Antibody substitutions against a plasmid stabilization system protein

The antibody Fv studied here covers a mixed surface on its target, a plasmid stabilization system protein. A short helical turn and its flanking loops crowd acidic and basic side chains together, next to strands rich in isoleucine and the end of the chain.

Target sequence: MHIKPIRSDLEAYLREHNLTKKFQKAKIFFENNPFHPSLNTEILEPKERLIYSFRLDKKYRAIFIYIDTETIEIITLTNHYK

Starting antibody: VH: QVQLVQSGAEVKKPGASVKVSCKASGYTSFIYITHWVRQAPGQGLEWMGRIHGIGGITKYAPRLQDRVTMTRDTSTSTVYMELSSLRSEDTAVYYCAREEFIGEYFSEYFEYWGQGTTVTVSS VL: DVVMTQSPLSLPVTLGQPASISCKSSQSLLFRKGNTYLNWFQQRPGQSPRRLIYKVSNRDSGVPDRFSGSGSGTDFTLKISRVEAEDVGVYYCMQSLEAPFTFGQGTRLEIK

Modelled complex:
């Protein structure tokens, strides 16, 4: 699995919330195994939208889509996940 | 609030292609899904497919998937629908409809609608 | 494809009286996590469609409370408790459980 380079506004978000190291750790886990237990990777409802998330920590999640079978794009970062 | 503005009416001959644009303006999320729905004269509504604003991922109705292409320009918040090999039965009003990621959830399907674009296919 | 069947297709109503529109799906619209993906739209003459109700019974923002949705599984109903002149138009149910998303044939509501 490959995470496409994230947008500059999302890099700024990571810095603003002190998430840069947490994101890099989550990226290593995700690119090795998207279903690593610490990530809690899941699909958002309704499933037809094909939008997924994984955890950065207890508070923050990354929201993503698959571009192809081996590549994802982070679409946003949030602390308001439900 | 989001406003969707579509390109103007088109008259085409059978076998041609048409490309309809749908531009979002006003306060929008950049995380959205745009759907296309058409309505033949005096008929009901038909879903044609959808495209993600980010990543450009598409899903088309099986009846149309060989003739329809959806693309987007993220810099202008514009989505395009192109229908090729036009037939008289493709004469319809074509609508774009959008859903957006609002805080924690996507809005439900077809929250915002464009004004419609009339496409007439005649010899 | 999921077939959506509306009845009646034509609905003349006296101002101030109730109206009821039935929608039936060819398969259950319940997703196994409890949500049911049935939606209602209104199309006034010469206008784009407008969402009224999503997930069976949730009114969209700005929709008057005289509109209500109900049903489960395969059988659904849109009710208007007191029809007003601005309610004239065509009403569609739509399933959003699986692609291709499909609409009912439409119900034309007219004031008699």
């Amino acid at each position: 699995m490959h995470i496409k380079p994230i947008r500059s506004d999302l890099e700024a978000y990571l810095r603003e919330h002190n998430l840069t190291k947490k994101f890099q750790k989550a990226k290593i886990f995700f690119e090795n195994n998207p279903f690593h237990p610490s990530l809690n990777t899941e699909i958002l409802e309704p499933k037809e939208r094909l939008i997924y998330s994984f955890r950065l920590d207890k508070k923050y999640r990354a929201i993503f889509i698959y571009i192809d079978t081996e590549t994802i794009e982070i679409i946003t970062l949030t602390n308001h996940y439900k | 609030q989001v406003q969707l503005v579509q390109s103007g009416a088109e008259v085409k001959k059978p076998g041609a292609s048409v490309k309809v644009s749908c531009k979002a303006s006003g306060y929008t999320s950049f995380i959205y899904i745009t759907h296309w729905v058409r309505q033949a004269p005096g008929q009901g509504l038909e879903w044609m497919g959808r495209i993600h604003g980010i990543g450009g991922i598409t899903k088309y109705a099986p009846r149309l998937q060989d003739r329809v292409t959806m693309t987007r320009d993220t810099s202008t918040s514009t989505v395009y629908m192109e229908l090729s090999s036009l037939r008289s039965e493709d004469t319809a009003v074509y609508y774009c409809a959008r859903e957006e990621f609002i805080g924690e959830y996507f809005s439900e399907y077809f929250e915002y609608w464009g004004q419609g674009t009339t496409v007439t296919v005649s010899s | 494809d999921v077939v959506m069947t509306q009845s009646p297709l034509s609905l003349p109503v006296t101002l101030g009286q109730p109206a009821s529109i039935s929608c039936k799906s060819s398969q259950s619209l319940l997703f196994r996590k409890g949500n049911t993906y049935l939606n209602w739209f209104q199309q006034r003459p010469g206008q784009s469609p407008r969402r009224l109700i999503y997930k069976v019974s949730n009114r969209d923002s700005g929709v008057p409370d005289r509109f209500s949705g109900s049903g489960s599984g395969t059988d659904f109903t849109l009710k208007i408790s007191r029809v007003e002149a601005e309610d004239v138009g065509v009403y569609y149910c739509m399933q959003s459980l699986e692609a291709p998303f499909t609409f009912g044939q439409g119900t034309r509501l007219e004031i008699k």

Antibody residues are marked heavy or light and numbered sequentially along each chain; all other residues are the target's. The structures, and the effect of each change on binding, are computed rather than measured. Each variant is built from and compared with the incumbent, the best design so far.

1. Q: Heavy F106 in CDR-H3 rests against target R49 and I51, while light R32 in CDR-L1 sits near the similarly charged K47. What does heavy F106V/light R32Y do?

A: It is expected to hurt badly, and the complex cannot be modelled reliably. Losing the large ring may cost more than relieving the repulsion gains, though neither substitution is tested alone.

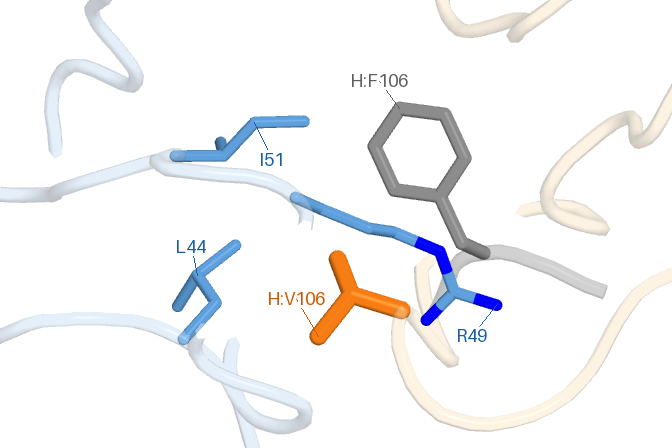
Heavy F106V is overlaid on the incumbent's pose, with the old side chain gray, the new one orange, and target L44, R49 and I51 blue. Dashes in these pictures mark polar contacts in a single prediction; the discussion ignores those that don't recur across predictions.

2. Q: Light Y37 in CDR-L1 hydrogen-bonds to target E45 and lies against P46; light E98 in CDR-L3 grazes E48. How does light Y37L/E98K fare?

A: The pair is predicted to be strongly deleterious. Its contacts are uncertain, but leucine cannot supply tyrosine's hydrogen bond, a plausible cost.

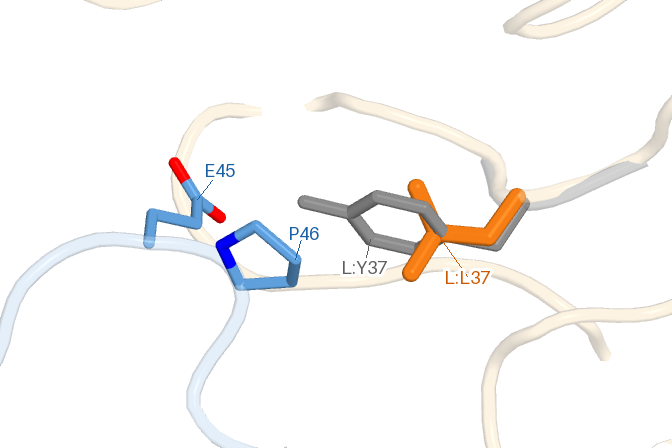
Light Y37L is overlaid on the incumbent's pose beside target E45 and P46.

3. Q: In CDR-H3, heavy E99 forms a salt bridge with target R49, and heavy F106 touches R49 and I51. What follows from heavy E99D/F106Y?

A: This variant is expected to be a much weaker binder, with no dependable placement on the target. Aspartate keeps the charge but may fall short of R49, and tyrosine's hydroxyl may fit poorly near I51.

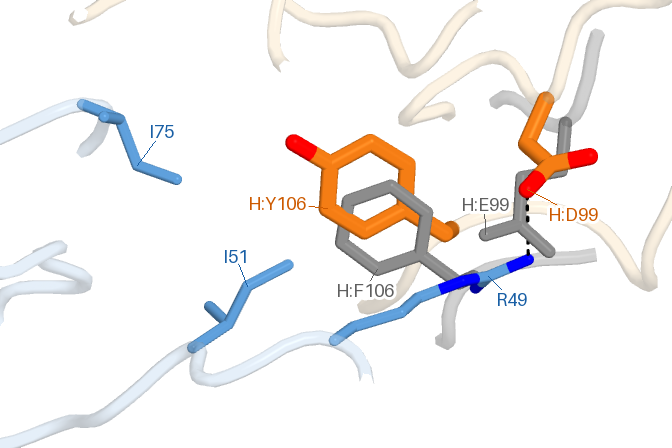
Heavy E99D/F106Y appears with target R49, I51 and I75.

4. Q: Heavy F30 in CDR-H1 leans on target R7, and the backbone of heavy S107 hydrogen-bonds to R49. What is the effect of heavy F30Y/S107Q?

A: It is expected to hurt. No trustworthy structure shows why, although a bulkier glutamine could shift the CDR-H3 backbone away from R49.

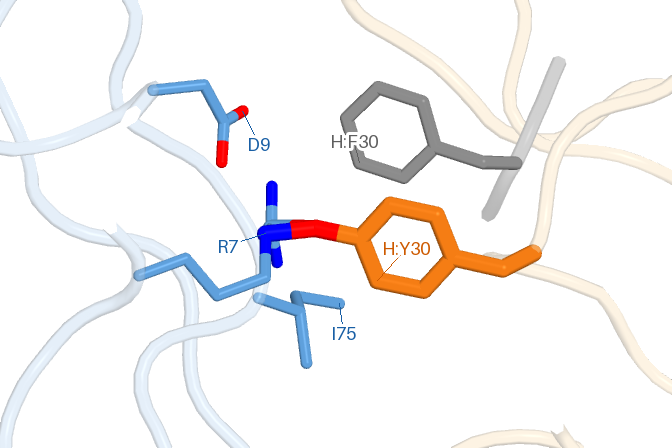
Heavy F30Y appears with target R7, D9 and I75.

5. Q: Heavy F30 contacts target R7, and its CDR-H1 neighbour heavy I33 contacts R49. How does heavy F30K/I33A compare?

A: It is predicted to be severely damaging, and its binding geometry is unresolved. Lysine might repel R7, while alanine would offer R49 little surface to rest on.

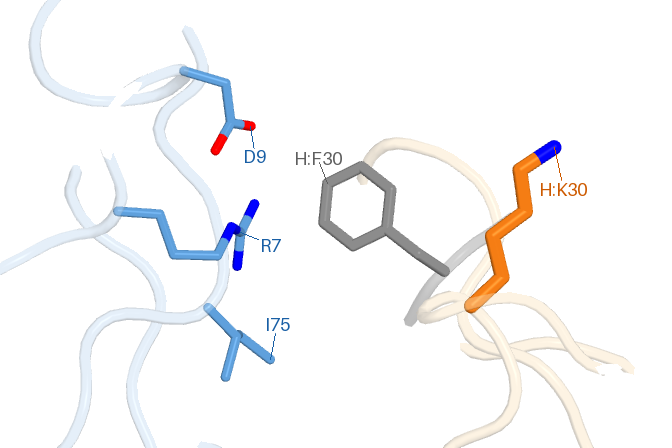
Heavy F30K is drawn with target R7, D9 and I75.

6. Q: Heavy I31 in CDR-H1 meets target I75, heavy Y109 in CDR-H3 covers P46 and R49, and light E98 brushes E48. What about heavy I31M/Y109W/light E98Y?

A: Together they are expected to hurt greatly. The new contacts are unknown; each replacement is longer or bulkier, so crowding is one possibility.

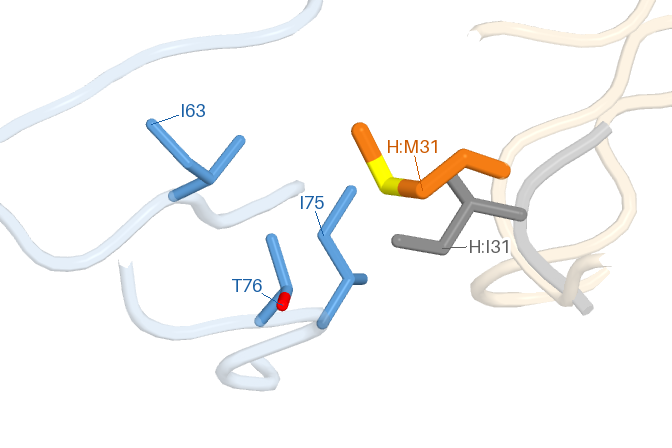
Heavy I31M is overlaid on the incumbent's pose near target I63, I75 and T76.

7. Q: Heavy F106 and heavy Y109 both touch target R49, as well as I51 and P46 respectively, and light E98 skims E48. What does heavy F106V/Y109L/light E98T do?

A: The result is expected to be a far weaker binder, and it finds no clear docking position. Trading two aromatic rings for smaller aliphatic groups may undermine the shape or packing of CDR-H3.

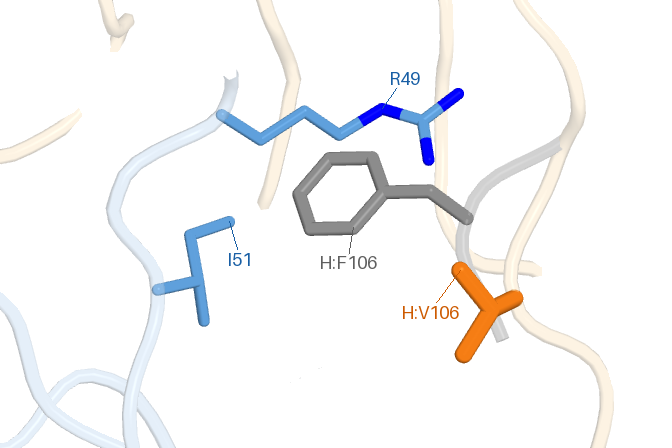
Heavy F106V is overlaid on the incumbent's pose beside target R49 and I51.

8. Q: Heavy E104 in CDR-H3 lies against target H80, and light A99 in CDR-L3 just reaches E48. How does heavy E104Y/light A99Y fare?

A: The two tyrosines are predicted to be highly deleterious together. Either ring might lack room, but the model is too uncertain to tell.

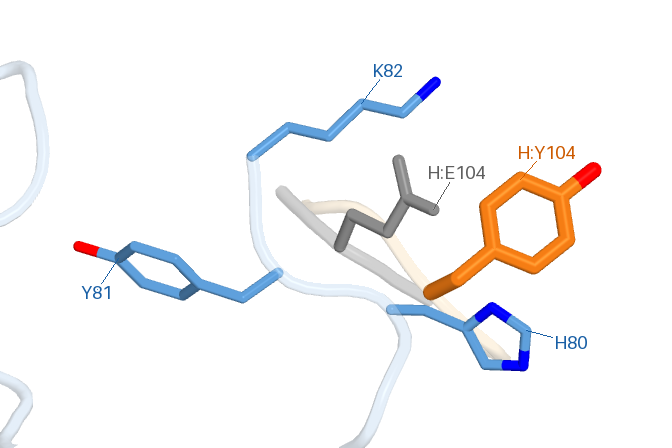
Heavy E104Y is overlaid on the incumbent's pose near target H80, Y81 and K82.

9. Q: In CDR-H2, heavy I54 contacts target E73 and I75, and heavy I57 contacts I67. What comes of heavy I54V/I57E?

A: It is predicted to be very damaging, leaving no convincing arrangement of the complex. Trimming one hydrophobic side chain and charging the other probably suits these nonpolar strands poorly.

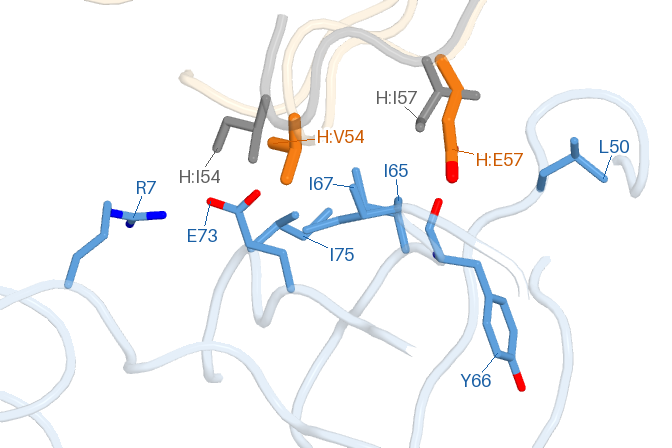
Heavy I54V/I57E is overlaid on the incumbent's pose near target I65, I67, E73 and I75.

10. Q: Heavy I54 meets target E73 and I75, heavy E104 meets H80, and heavy Y105 meets K82. What does heavy I54T/E104A/Y105E do?

A: This set is expected to hurt severely, and its contacts cannot be assigned. Glutamate could in principle pair with K82, but lost aromatic and aliphatic packing may outweigh that.

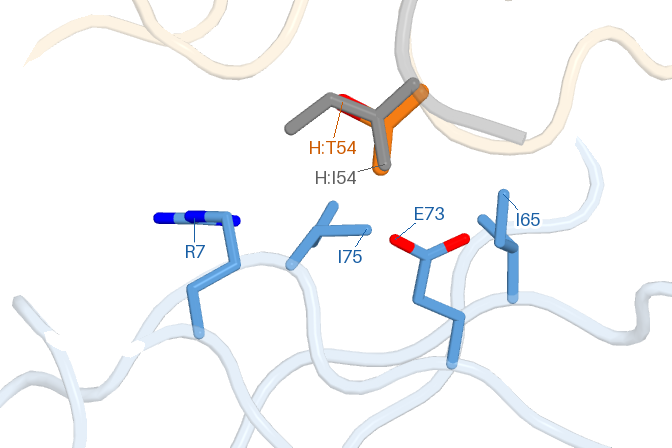
Heavy I54T is overlaid on the incumbent's pose near target I65, E73 and I75.

11. Q: Heavy E99 pairs with target R49. In CDR-L1, light F31 rests on E45 and K47, and light N35 hydrogen-bonds to E45. How does heavy E99D/light F31Y/N35M compare?

A: A much weaker binder is expected, with no settled orientation. The shortened acid is again a suspect, as is methionine's inability to replace asparagine's hydrogen bond.

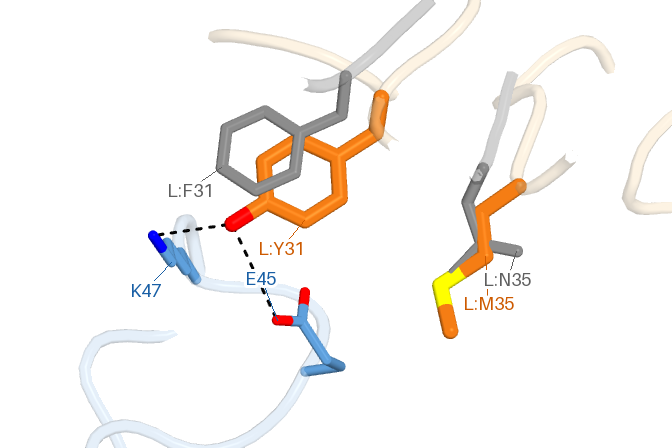
Light F31Y/N35M appears with target E45 and K47.

12. Q: Neither light K33 in CDR-L1 nor light S96 in CDR-L3 touches the target consistently. What is the effect of light K33E/S96D?

A: It is predicted to be beneficial, and this variant becomes the incumbent. Light D96 lies against target R49 and forms a salt bridge with it, while light E33 makes no lasting contact. Heavy R50 gains a salt bridge to E48, and heavy I31 reaches I51 and I63. Heavy F106 loses its contacts with R49 and I51, and heavy E99 no longer packs against R49 but keeps its salt bridge. Arginine can engage two carboxylates at once, so the added acid is a likely explanation, though the substitutions are not separated.

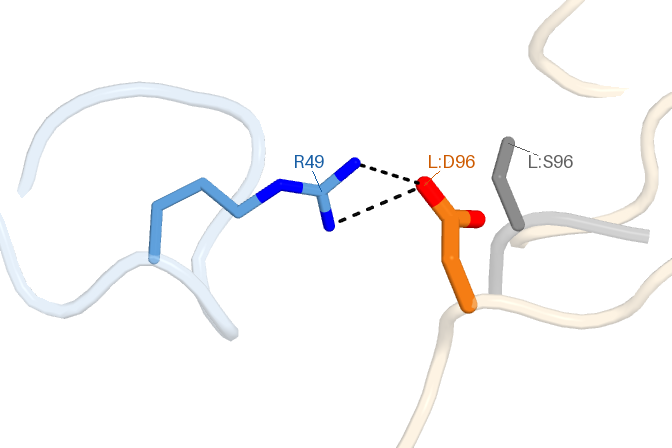
Light S96D appears with target R49.

13. Q: Heavy F110 in CDR-H3 has no regular target contact, and light A99 grazes E48. What does heavy F110D/light A99S do?

A: The combination is predicted to be strongly damaging and yields no reliable complex. The contacts do not explain this, and neither substitution can be blamed alone.

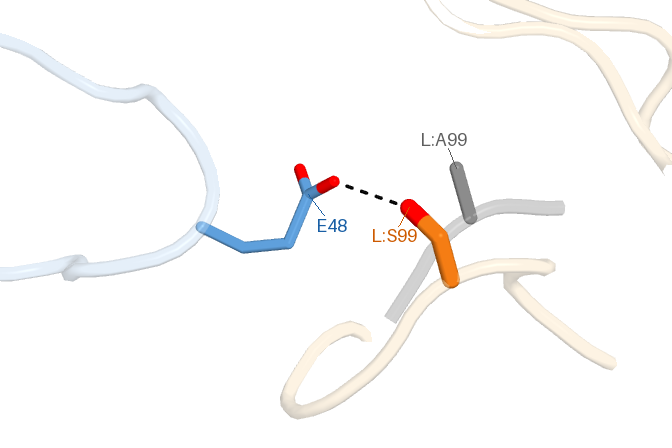
Light A99S appears with target E48.

14. Q: In the incumbent, heavy E104 only brushes target H80, heavy F110 makes no lasting contact, and light F31 rests on K47. How does heavy E104R/F110D/light F31E fare?

A: It is expected to help, and all three substitutions pass into the new incumbent. Light E31 and the inherited light E33 both form salt bridges with K47, despite lying near the acidic E45. Heavy R104 lies along K82, and heavy D110 has no steady partner on the target. Heavy Y109 leaves P46, and hydrogen bonds from heavy Y105 and light Y37 to the target's backbone are lost. Charge pairing at K47 plausibly outweighs these costs, although no substitution is isolated. Heavy F110D, shared with the previous variant, appears acceptable in this company.

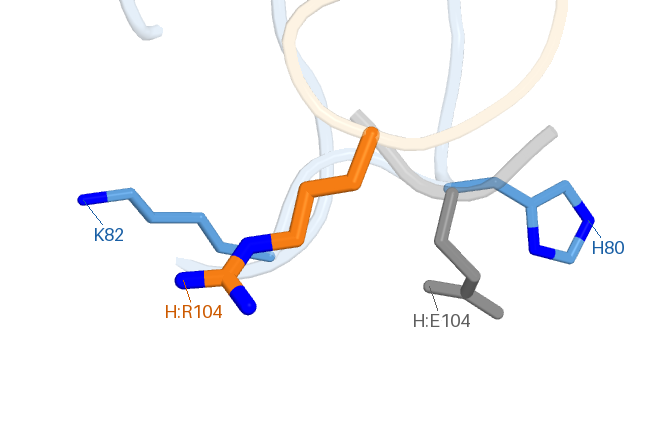
Heavy E104R appears with target H80 and K82.

15. Q: Heavy I54 touches target I75, heavy E99 pairs with R49, and heavy R104 contacts K82. What follows from heavy I54V/E99W/R104Q?

A: This variant is expected to be a far weaker binder and cannot be placed with confidence. The likeliest cause is tryptophan, which replaces a charged partner of R49 with a bulky ring, but the other substitutions may contribute.

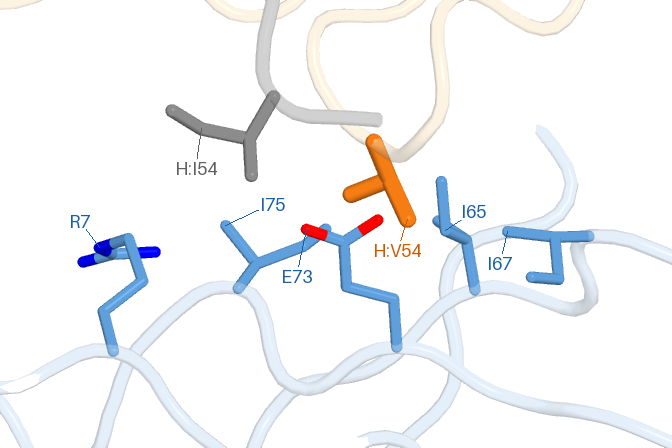
Heavy I54V is overlaid on the incumbent's pose near target I65, I67, E73 and I75.

16. Q: Heavy F30 now meets target T76, heavy Y105 covers Y81 and K82, and light Y37 hydrogen-bonds to E45 while touching P46. What about heavy F30T/Y105L/light Y37F?

A: It is predicted to be sharply deleterious. The geometry is unclear, but removing two rings and the hydroxyl that reaches E45 could loosen several contacts at once.

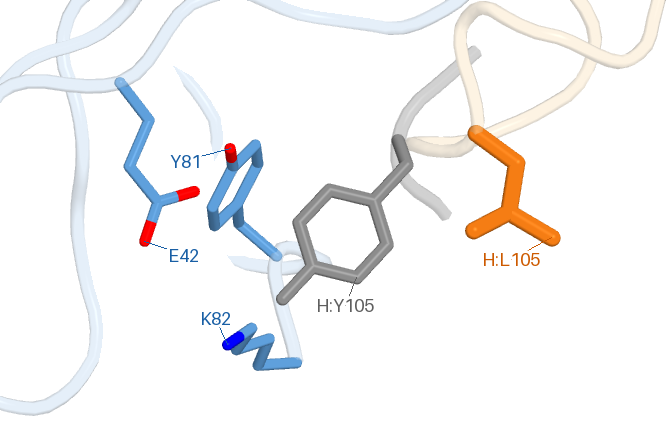
Heavy Y105L is overlaid on the incumbent's pose near target E42, Y81 and K82.

17. Q: Heavy I57 rests on target I67, light N35 now skims E45, and light Y37 engages E45 and P46. What does heavy I57F/light N35D/Y37L do?

A: These substitutions are expected to hurt greatly, and no credible binding mode emerges. Target E45 would lose a hydrogen-bond donor and gain another acidic neighbour, which may account for the result.

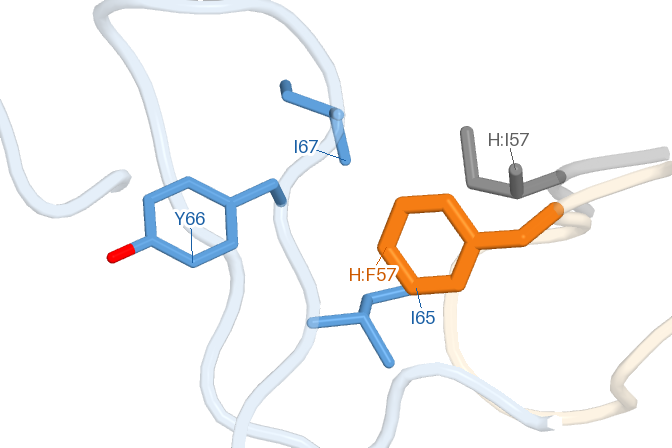
Heavy I57F is overlaid on the incumbent's pose near target I65, Y66 and I67.

The best design overall is variant 14, carrying heavy E104R/F110D and light F31E/K33E/S96D. It is expected to be a much stronger binder than the starting antibody, and its interface is modelled with moderate confidence.

Final antibody: VH: QVQLVQSGAEVKKPGASVKVSCKASGYTSFIYITHWVRQAPGQGLEWMGRIHGIGGITKYAPRLQDRVTMTRDTSTSTVYMELSSLRSEDTAVYYCAREEFIGRYFSEYDEYWGQGTTVTVSS VL: DVVMTQSPLSLPVTLGQPASISCKSSQSLLEREGNTYLNWFQQRPGQSPRRLIYKVSNRDSGVPDRFSGSGSGTDFTLKISRVEAEDVGVYYCMQDLEAPFTFGQGTRLEIK

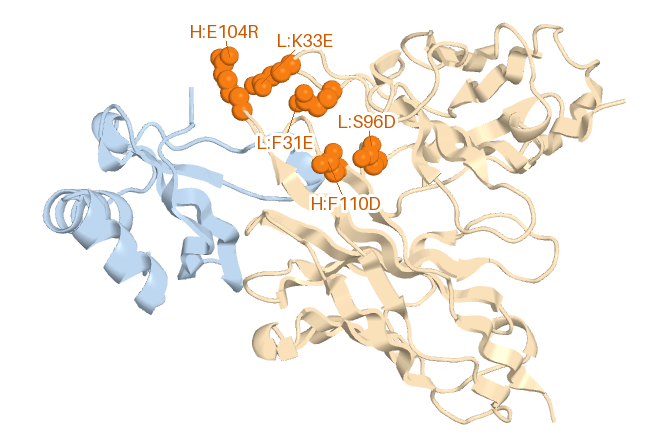
The whole final complex shows the target in pale blue, the antibody in pale orange, and side chains that differ from the start as orange spheres.

On the target's charged turn, the predictions favor complementary charges: heavy E99 and light D96 around R49, light E31 and light E33 beside K47, and heavy R50 opposite E48. They also favor keeping light Y37, which offers a hydrogen bond to E45 and a ring to P46.

Across the strands, they favor hydrophobic side chains: heavy F30, heavy I31 and heavy F106 over the patch formed by target I63 and T76, heavy I54 on I75, and heavy I57 on I67. Heavy H52 links the two regions, bonding to the backbone of R49 while touching I51 and I65. At the target's tail, the long heavy R104 and aromatic heavy Y105 lie against K82.

The predictions disfavor variants that shorten or remove the acid at heavy 99, strip the hydroxyl from light 37, replace the contacting CDR-H2 isoleucines, or alter the aromatics at heavy 105, 106 and 109. Every variant combines substitutions, so these preferences for individual positions remain inferences.